# Refining a minibinder against a Fistulifera KTSC domain-containing protein

The target was a KTSC domain-containing protein from Fistulifera.

Target sequence: MKIINISISEELECIDIENGTVDVSVELSDGYTYKLRFATPKYIEFLIDKEKMDYYRPSYPFNFVSKLTREVIEQGVKDLLKYDAYWLKVYHFAGSLGMIDKSTFDKLKTNHSKEKLNDLDD

Starting minibinder: QNFFNYLMQLAYKYKEEMKELIDIFEKAIRLASKKGMEEAKEEAEQLFKDAIIRLVELLENGVSEETIKKSFKVAIDKQKELLEELKKSQ

Here is the predicted structure of the unmutated complex.
Amino acid sequence: MKIINISISEELECIDIENGTVDVSVELSDGYTYKLRFATPKYIEFLIDKEKMDYYRPSYPFNFVSKLTREVIEQGVKDLLKYDAYWLKVYHFAGSLGMIDKSTFDKLKTNHSKEKLNDLDD
Amino acid sequence: QNFFNYLMQLAYKYKEEMKELIDIFEKAIRLASKKGMEEAKEEAEQLFKDAIIRLVELLENGVSEETIKKSFKVAIDKQKELLEELKKSQ
């Protein structure tokens, strides 16, 4: 699996590279483009402190990095190519499934999964 | 609330099964898209989503690894069945 292109949603020169988040689009040699989100751990701390929240629920999985530079992001993407880009794909699909909020997930679990569990009983 | 944590745990503990599920799903999506069969593409997407939700629920309920692997197999077989139907539509 090879990287064809990496596109970053923000001009990195214009952001706080130690406290922020960016979307990254990765085109791979399989012909698909995958969406990843990179953030610094300080960004999560900043959100919690600023909003005085008791909890944080991500709607999209984060790939955490120490700083938002092109070099760090590209190395992070390269490290995700192992095992036919398995973790890259997992993060991408987790992000697309992250449109399921808690109430929707709980509803699906209650009405649907009891039937599925019974189907799989030993 | 814990959906992402369980999904990451599935991906870590059942790497081979999850990779197989992703691979067969991508094959189904690719073939459906190539043939312009939007309903089949939507079916493949729903099968994948339903499989992941089911697996997360099973993991949350603390069921055996054997049951988890069996659920992966069911999900993979459903995608394979759809892929075979897509091949016949030529």
């Amino acid at each position: 699996m090879k990287i064809i292109n990496i596109s970053i949603s923000e001009e990195l020169e214009c952001i706080d590279i130690e406290n922020g988040t960016v979307d990254v689009s990765v085109e791979l040699s399989d012909g698909y483009t995958y969406k990843l989100r990179f953030a610094t751990p300080k960004y999560i701390e900043f959100l919690i402190d600023k909003e005085k929240m008791d909890y944080y629920r991500p709607s999209y999985p984060f790939n955490f990095v120490s700083k938002l530079t092109r070099e760090v992001i590209e190395q992070g993407v390269k490290d995700l190519l192992k095992y036919d880009a398995y973790w890259l794909k997992v993060y991408h699909f987790a992000g697309s499934l992250g449109m399921i909020d808690k109430s929707t997930f709980d509803k699906l679990k209650t009405n649907h999964s009891k039937e599925k569990l019974n189907d799989l009983d030993d | 609330q814990n959906f992402f944590n369980y999904l990451m745990q599935l991906a870590y503990k059942y790497k081979e099964e999850m990779k197989e599920l992703i691979d067969i799903f991508e094959k189904a999506i690719r073939l459906a898209s190539k043939k312009g069969m939007e309903e089949a593409k939507e079916e493949a997407e729903q099968l994948f989503k339903d499989a992941i939700i089911r697996l997360v629920e099973l993991l949350e309920n603390g069921v055996s690894e054997e049951t988890i692997k069996k659920s992966f197999k069911v999900a993979i077989d459903k995608q394979k069945e759809l892929l075979e139907e897509l091949k016949k539509s030529q």

All structures and binding outcomes described here were predicted by a model, and none was measured.

## Helix 3 and the hydrophobic patch under helix 1

The first mutant was R54→E + E57→N, both on binder helix 3. R54 had grazed target S113 and L120, while E57 had rested against target K109 and hydrogen-bonded to S113. In silico, the mutant matched its parent, the best design so far, and was set aside. E54 made no stable contact and N57 only brushed K109, suggesting that the original contacts contributed little.

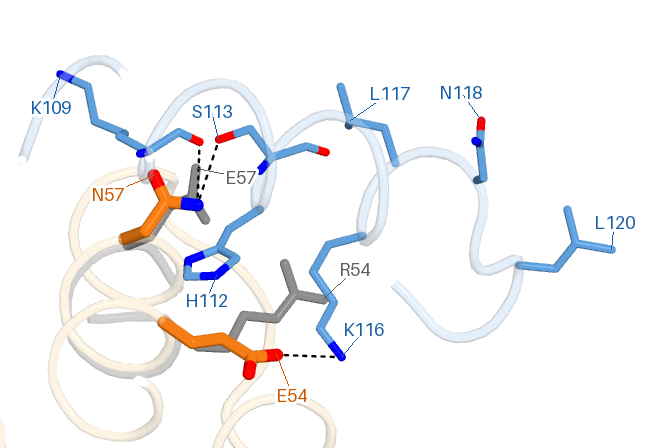
R54→E + E57→N near target K109, S113 and L120, with old side chains gray, new ones orange and target residues blue. Dashes in these pictures mark polar contacts in a single prediction; a bond that most other predictions lack is treated as absent in the text.

In L7→F + N61→Q, the helix 1 leucine had touched target A94, and N61 had lacked a lasting partner. This mutant outperformed the parent in silico, and both replacements were carried forward. F7 spread across target V90, F93 and A94, while Q61 stayed uninvolved. The ring probably covered this hydrophobic patch more fully, although it was not tested alone.

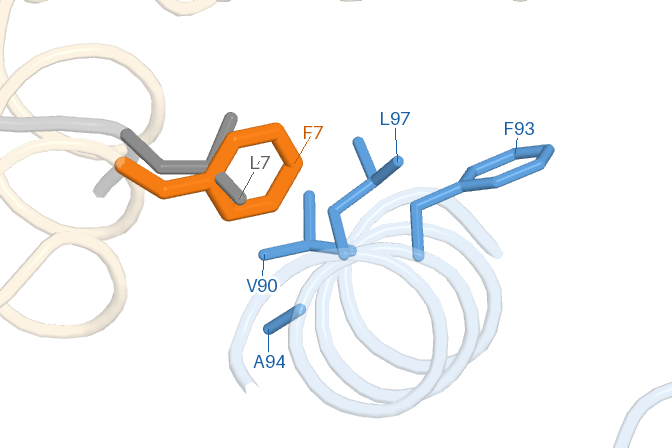
L7→F beside target V90, F93, A94 and L97.

## Along the target helix from Y86 to L97, and its flanks

Next came K19→P + D23→E on binder helix 2. K19 had lain against target Y83 and Y86 and formed a salt bridge with D84; D23, also near D84, had paired with target K89. The mutant underperformed in silico. P19 retained only Y86, and E23 had no consistent contact. Losing both salt bridges was a plausible cause, as was proline's tendency to disrupt helices.

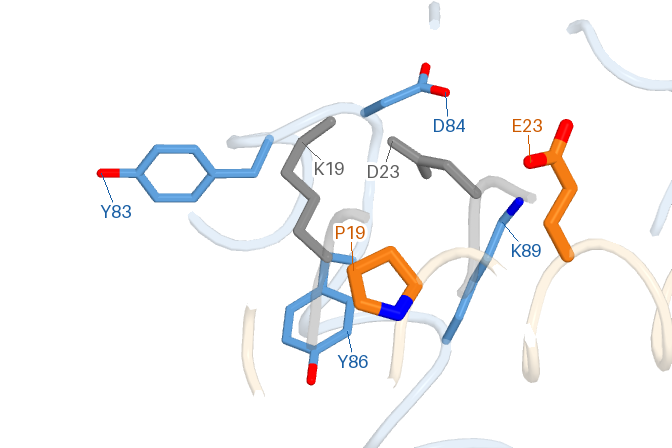
K19→P + D23→E with target Y83, D84, Y86 and K89.

F7→Y + I53→Y changed the ring lying on target V90, F93 and A94, and a helix 3 residue that skimmed target F105. The computed result was about even, so the parent stayed. The binder shifted: Y7 hydrogen-bonded to the V90 backbone and exchanged F93 for target M99, while Y53 settled against F105. Gains and losses may have cancelled.

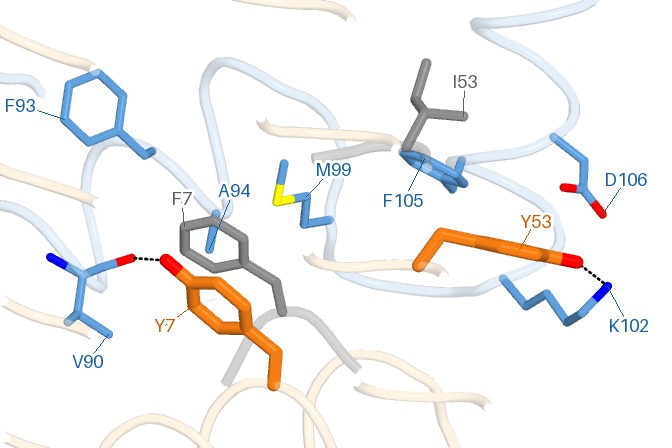
F7→Y + I53→Y among target V90, F93, A94, M99 and F105.

A11→K + K49→F followed. On helix 1, A11 had nestled against target W87 and V90, with a backbone hydrogen bond to Y86; on helix 3, K49 had just reached target I100. The pair underperformed by a wide margin in silico, and the binder could not be placed reliably. A long, charged lysine may not have fitted where a methyl group had sat.

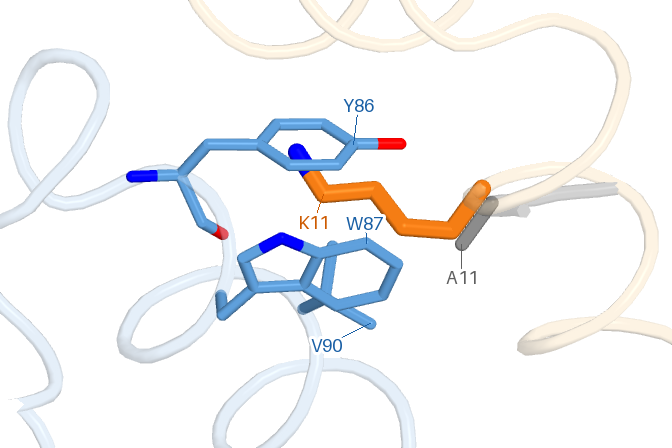
A11→K, overlaid on the parent's pose, with target Y86, W87 and V90.

For F4→Y + E65→K, the helix 1 ring had covered the target's P58–P61 loop and A94, whereas E65 on helix 4 had made no regular contact. Predicted performance hardly moved, and neither replacement was kept. Y4 held P58, P61 and A94 but let go of S59 and Y60, and K65 found no partner. Either ring apparently suited the prolines.

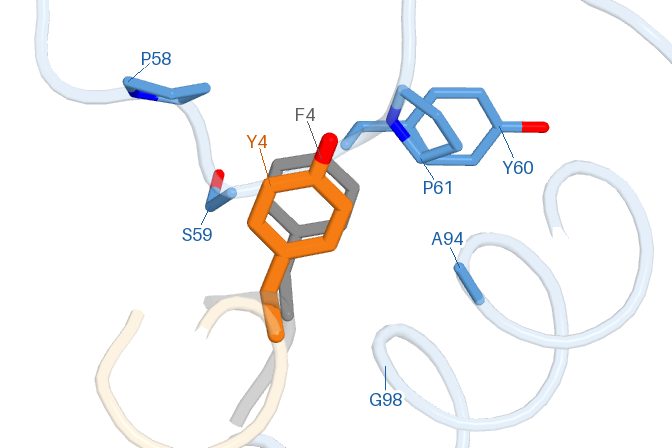
F4→Y against target P58, S59, Y60, P61 and A94.

F7→M + K49→V replaced the ring on target V90, F93 and A94 and the lysine at the edge of target I100. In silico, it underperformed the parent. M7 contacted only A94, as leucine had, and V49 lightly touched target L97 and L108. The likely cost was poorer coverage of the hydrophobic patch.

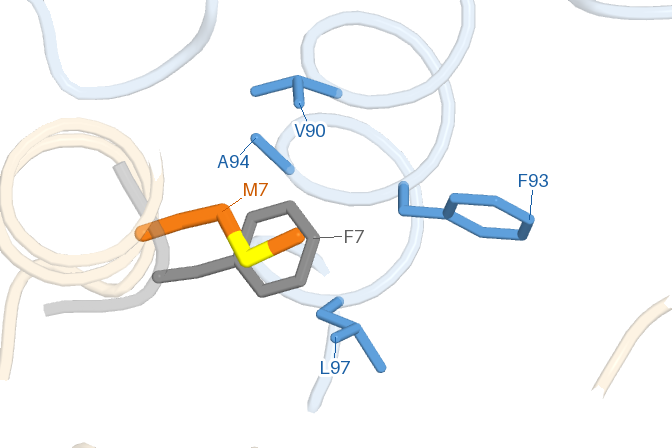
F7→M with target V90, F93, A94 and L97.

A11→F + K49→I revisited the alanine beside target Y86, W87 and V90 and the lysine near I100. It underperformed heavily in silico. F11 kept the backbone hydrogen bond but lost W87, and I49 met target L97. The binder moved, pulling its F3 off target L97 and G98 and its F4 off P58. Bulk at position 11 may have levered helix 1 out of place.

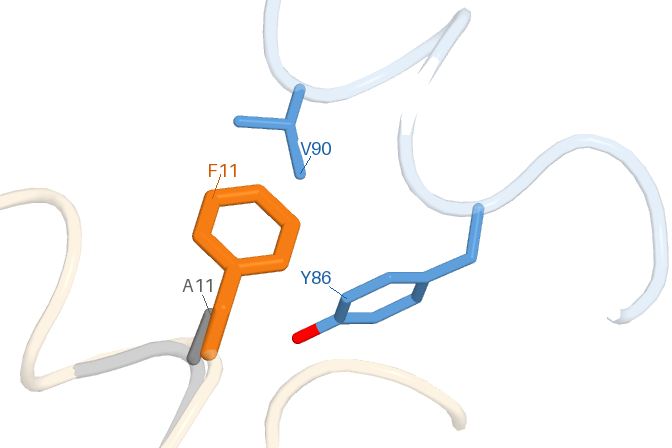
A11→F beside target Y86 and V90, with the parent overlaid on the mutant's pose.

K19→V + R30→W altered two sites on helix 2. K19 had engaged target Y83, D84 and Y86, while R30 had leaned on target Y32 and made hydrogen bonds with it and the D30 backbone. The model had this mutant underperforming. In a shifted pose, V19 kept only Y86, W30 scarcely reached Y32, and binder D23 lost its salt bridge to target K89. Both K19 mutants thus gave up the same two salt bridges, a possible shared cause.

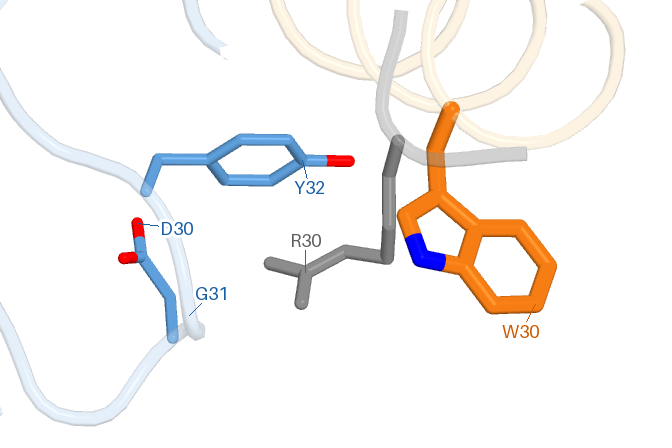
R30→W next to target D30, G31 and Y32.

A11→E + K49→E put acids in place of the alanine against target W87 and V90 and the lysine bordering I100. The mutant underperformed severely in silico, with no dependable binding pose. Burying a carboxylate among hydrophobic side chains would probably have been costly, though the charge reversal at 49 could have contributed.

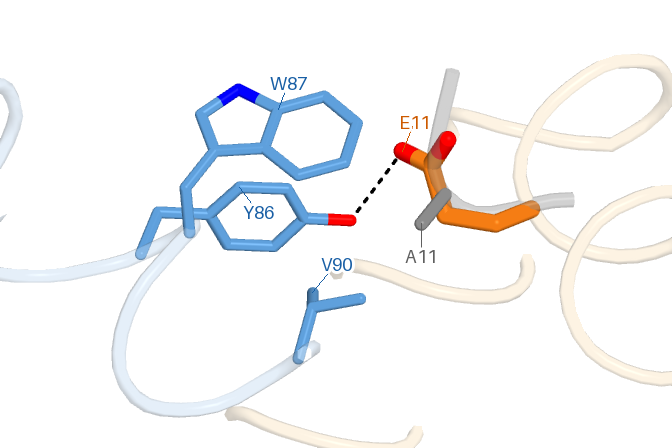
A11→E with target Y86, W87 and V90.

Y12→F + I52→V trimmed a helix 1 residue lying on target W87 and a helix 3 residue lying on L97. It came out level with the parent in silico and was not adopted. Both contacts survived, so the tyrosine hydroxyl and isoleucine's extra carbon seemed dispensable.

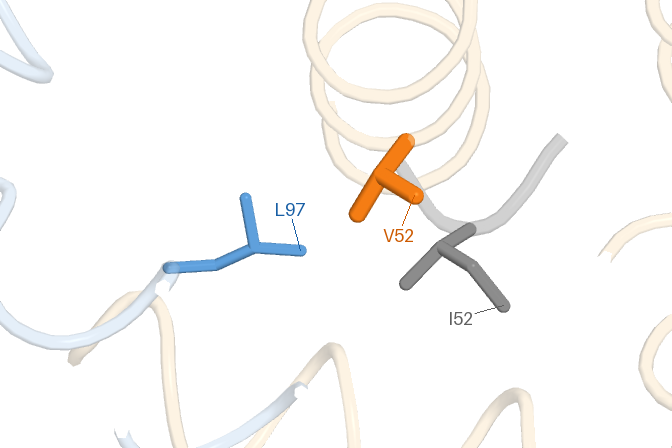
I52→V beside target L97.

In A11→L + E57→W, the alanine had adjoined target Y86, W87 and V90, and the glutamate had touched K109. This mutant greatly underperformed in silico, and its placement was uncertain. Because binder K49 was unchanged this time, crowding at position 11 became the simplest explanation for all the A11 mutants, although none isolated it.

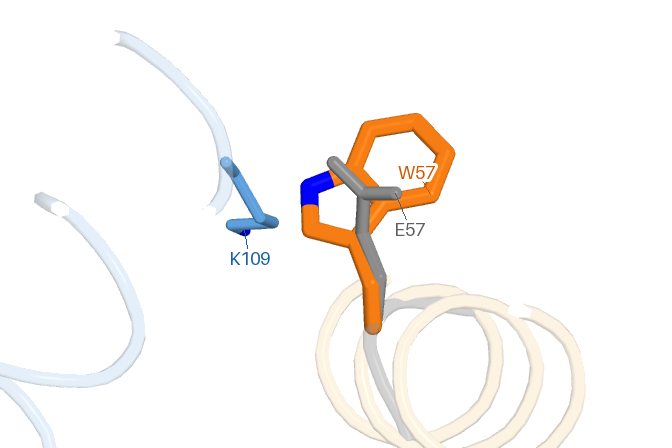
E57→W, overlaid on the parent's pose, near target K109.

F7→W + I22→S enlarged the ring on target V90, F93 and A94 and shrank a helix 2 residue resting on K89 and F93. In silico, it underperformed sharply. The binder shifted, W7 hydrogen-bonded to the V90 backbone and reached target M99, and S22 hydrogen-bonded to K89. Both positions lost F93. Since Y7 had made similar contacts without a net penalty, losing the isoleucine may have mattered considerably.

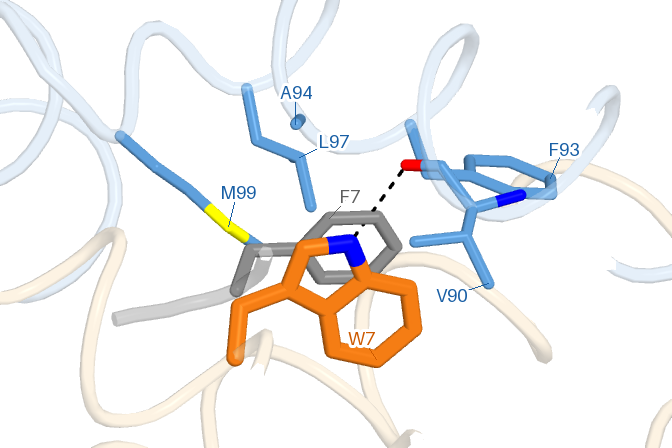
F7→W among target V90, F93, A94, L97 and M99.

E16→D + I52→T involved a helix 2 glutamate that had brushed target Y83 and the isoleucine on L97. The prediction was essentially a tie, and the parent remained. D16 hydrogen-bonded to Y83 and T52 still touched L97, but binder F3 lost target G98 and F105, perhaps offsetting the new bond.

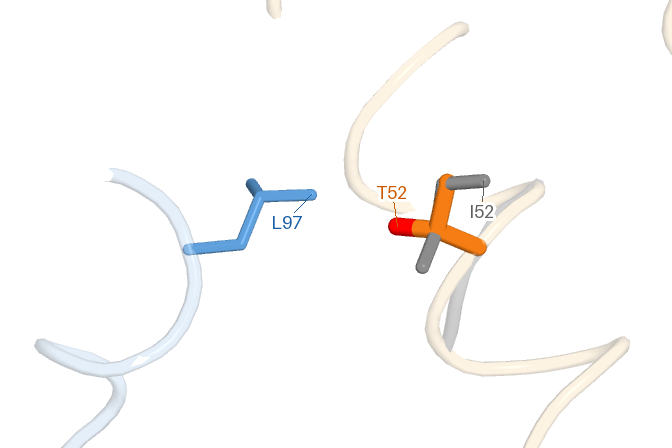
I52→T beside target L97, with the parent overlaid on the mutant's pose.

## Helix 2 and the target strand around Y32

F25→H + E26→I changed neighbors on helix 2. F25 had touched target F93. E26 had hydrogen-bonded to target Y32 and Y34 and formed a salt bridge with K89, but sat near the negative charge of target D30. The mutant outperformed in silico and became the parent. H25 kept F93, while I26 lay against Y32, Y34, K89 and F93. Nonpolar packing and relief from charge repulsion probably outweighed the lost polar bonds, though H25's share was unknown.

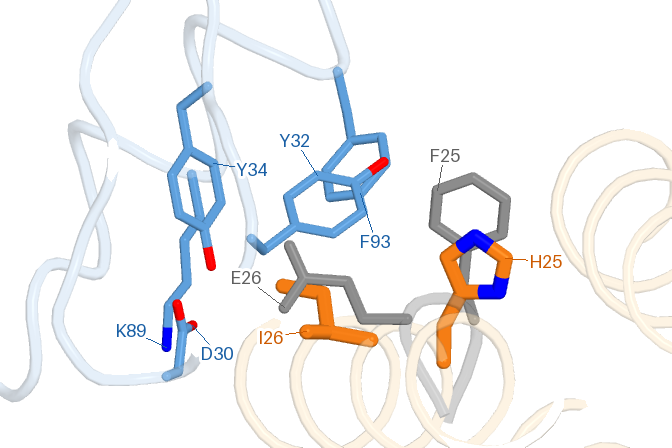
F25→H + E26→I with target D30, Y32, Y34, K89 and F93.

N5→E + R30→V replaced a helix 1 asparagine that had grazed target P58 and the arginine that lay along target D30, G31 and Y32, hydrogen-bonded to the D30 backbone. It outperformed the new parent in silico, and both replacements were kept. E5 formed a salt bridge with target R57, and V30 stayed against G31 and Y32 without the hydrogen bond. The new charge pair, a compact fit against the strand, or both could have been responsible.

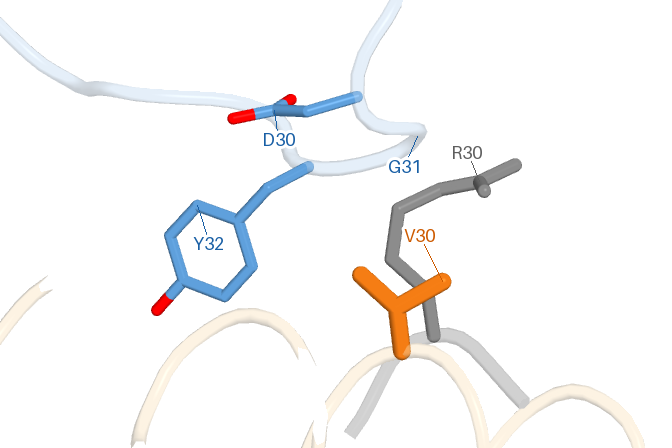
R30→V next to target D30, G31 and Y32.

## The whole interface

The best design carried N5→E + L7→F + F25→H + E26→I + R30→V + N61→Q. It far outperformed the starting design in silico, and its interface was predicted with confidence.

Final minibinder: QNFFEYFMQLAYKYKEEMKELIDIHIKAIVLASKKGMEEAKEEAEQLFKDAIIRLVELLEQGVSEETIKKSFKVAIDKQKELLEELKKSQ

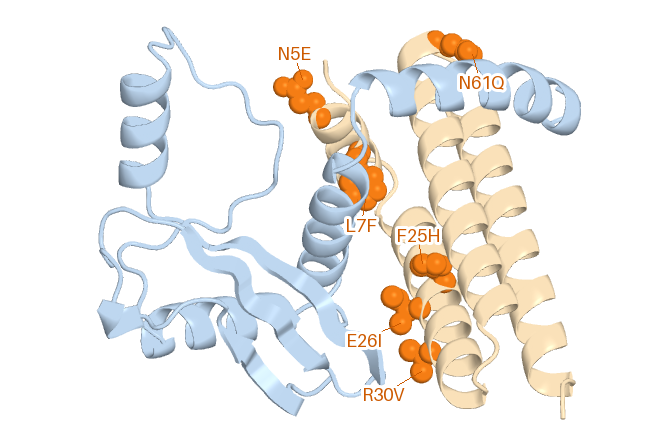
The final complex, with the target pale blue, the binder pale orange and side chains that differ from the start as orange spheres.

The predictions favored a binder that wrapped the target's Y86–L97 helix in well-fitted hydrophobic side chains. On helix 1, that meant phenylalanine at 7 over target V90, F93 and A94, a small alanine at 11, and aromatic rings at 4 and 12. On helix 2, it meant isoleucines at 22 and 26 against target F93, with I26 and a compact V30 covering target Y32. Charges suited the rim, where binder E5, K19 and D23 paired with target R57, D84 and K89, respectively. Helix 3 appeared more tolerant, accepting valine or threonine at 52.

The predictions disfavored mutants that enlarged position 11, removed K19, placed methionine at 7, or combined tryptophan at 7 with serine at 22. Because every mutant carried two replacements, these preferences for individual positions remained inferences.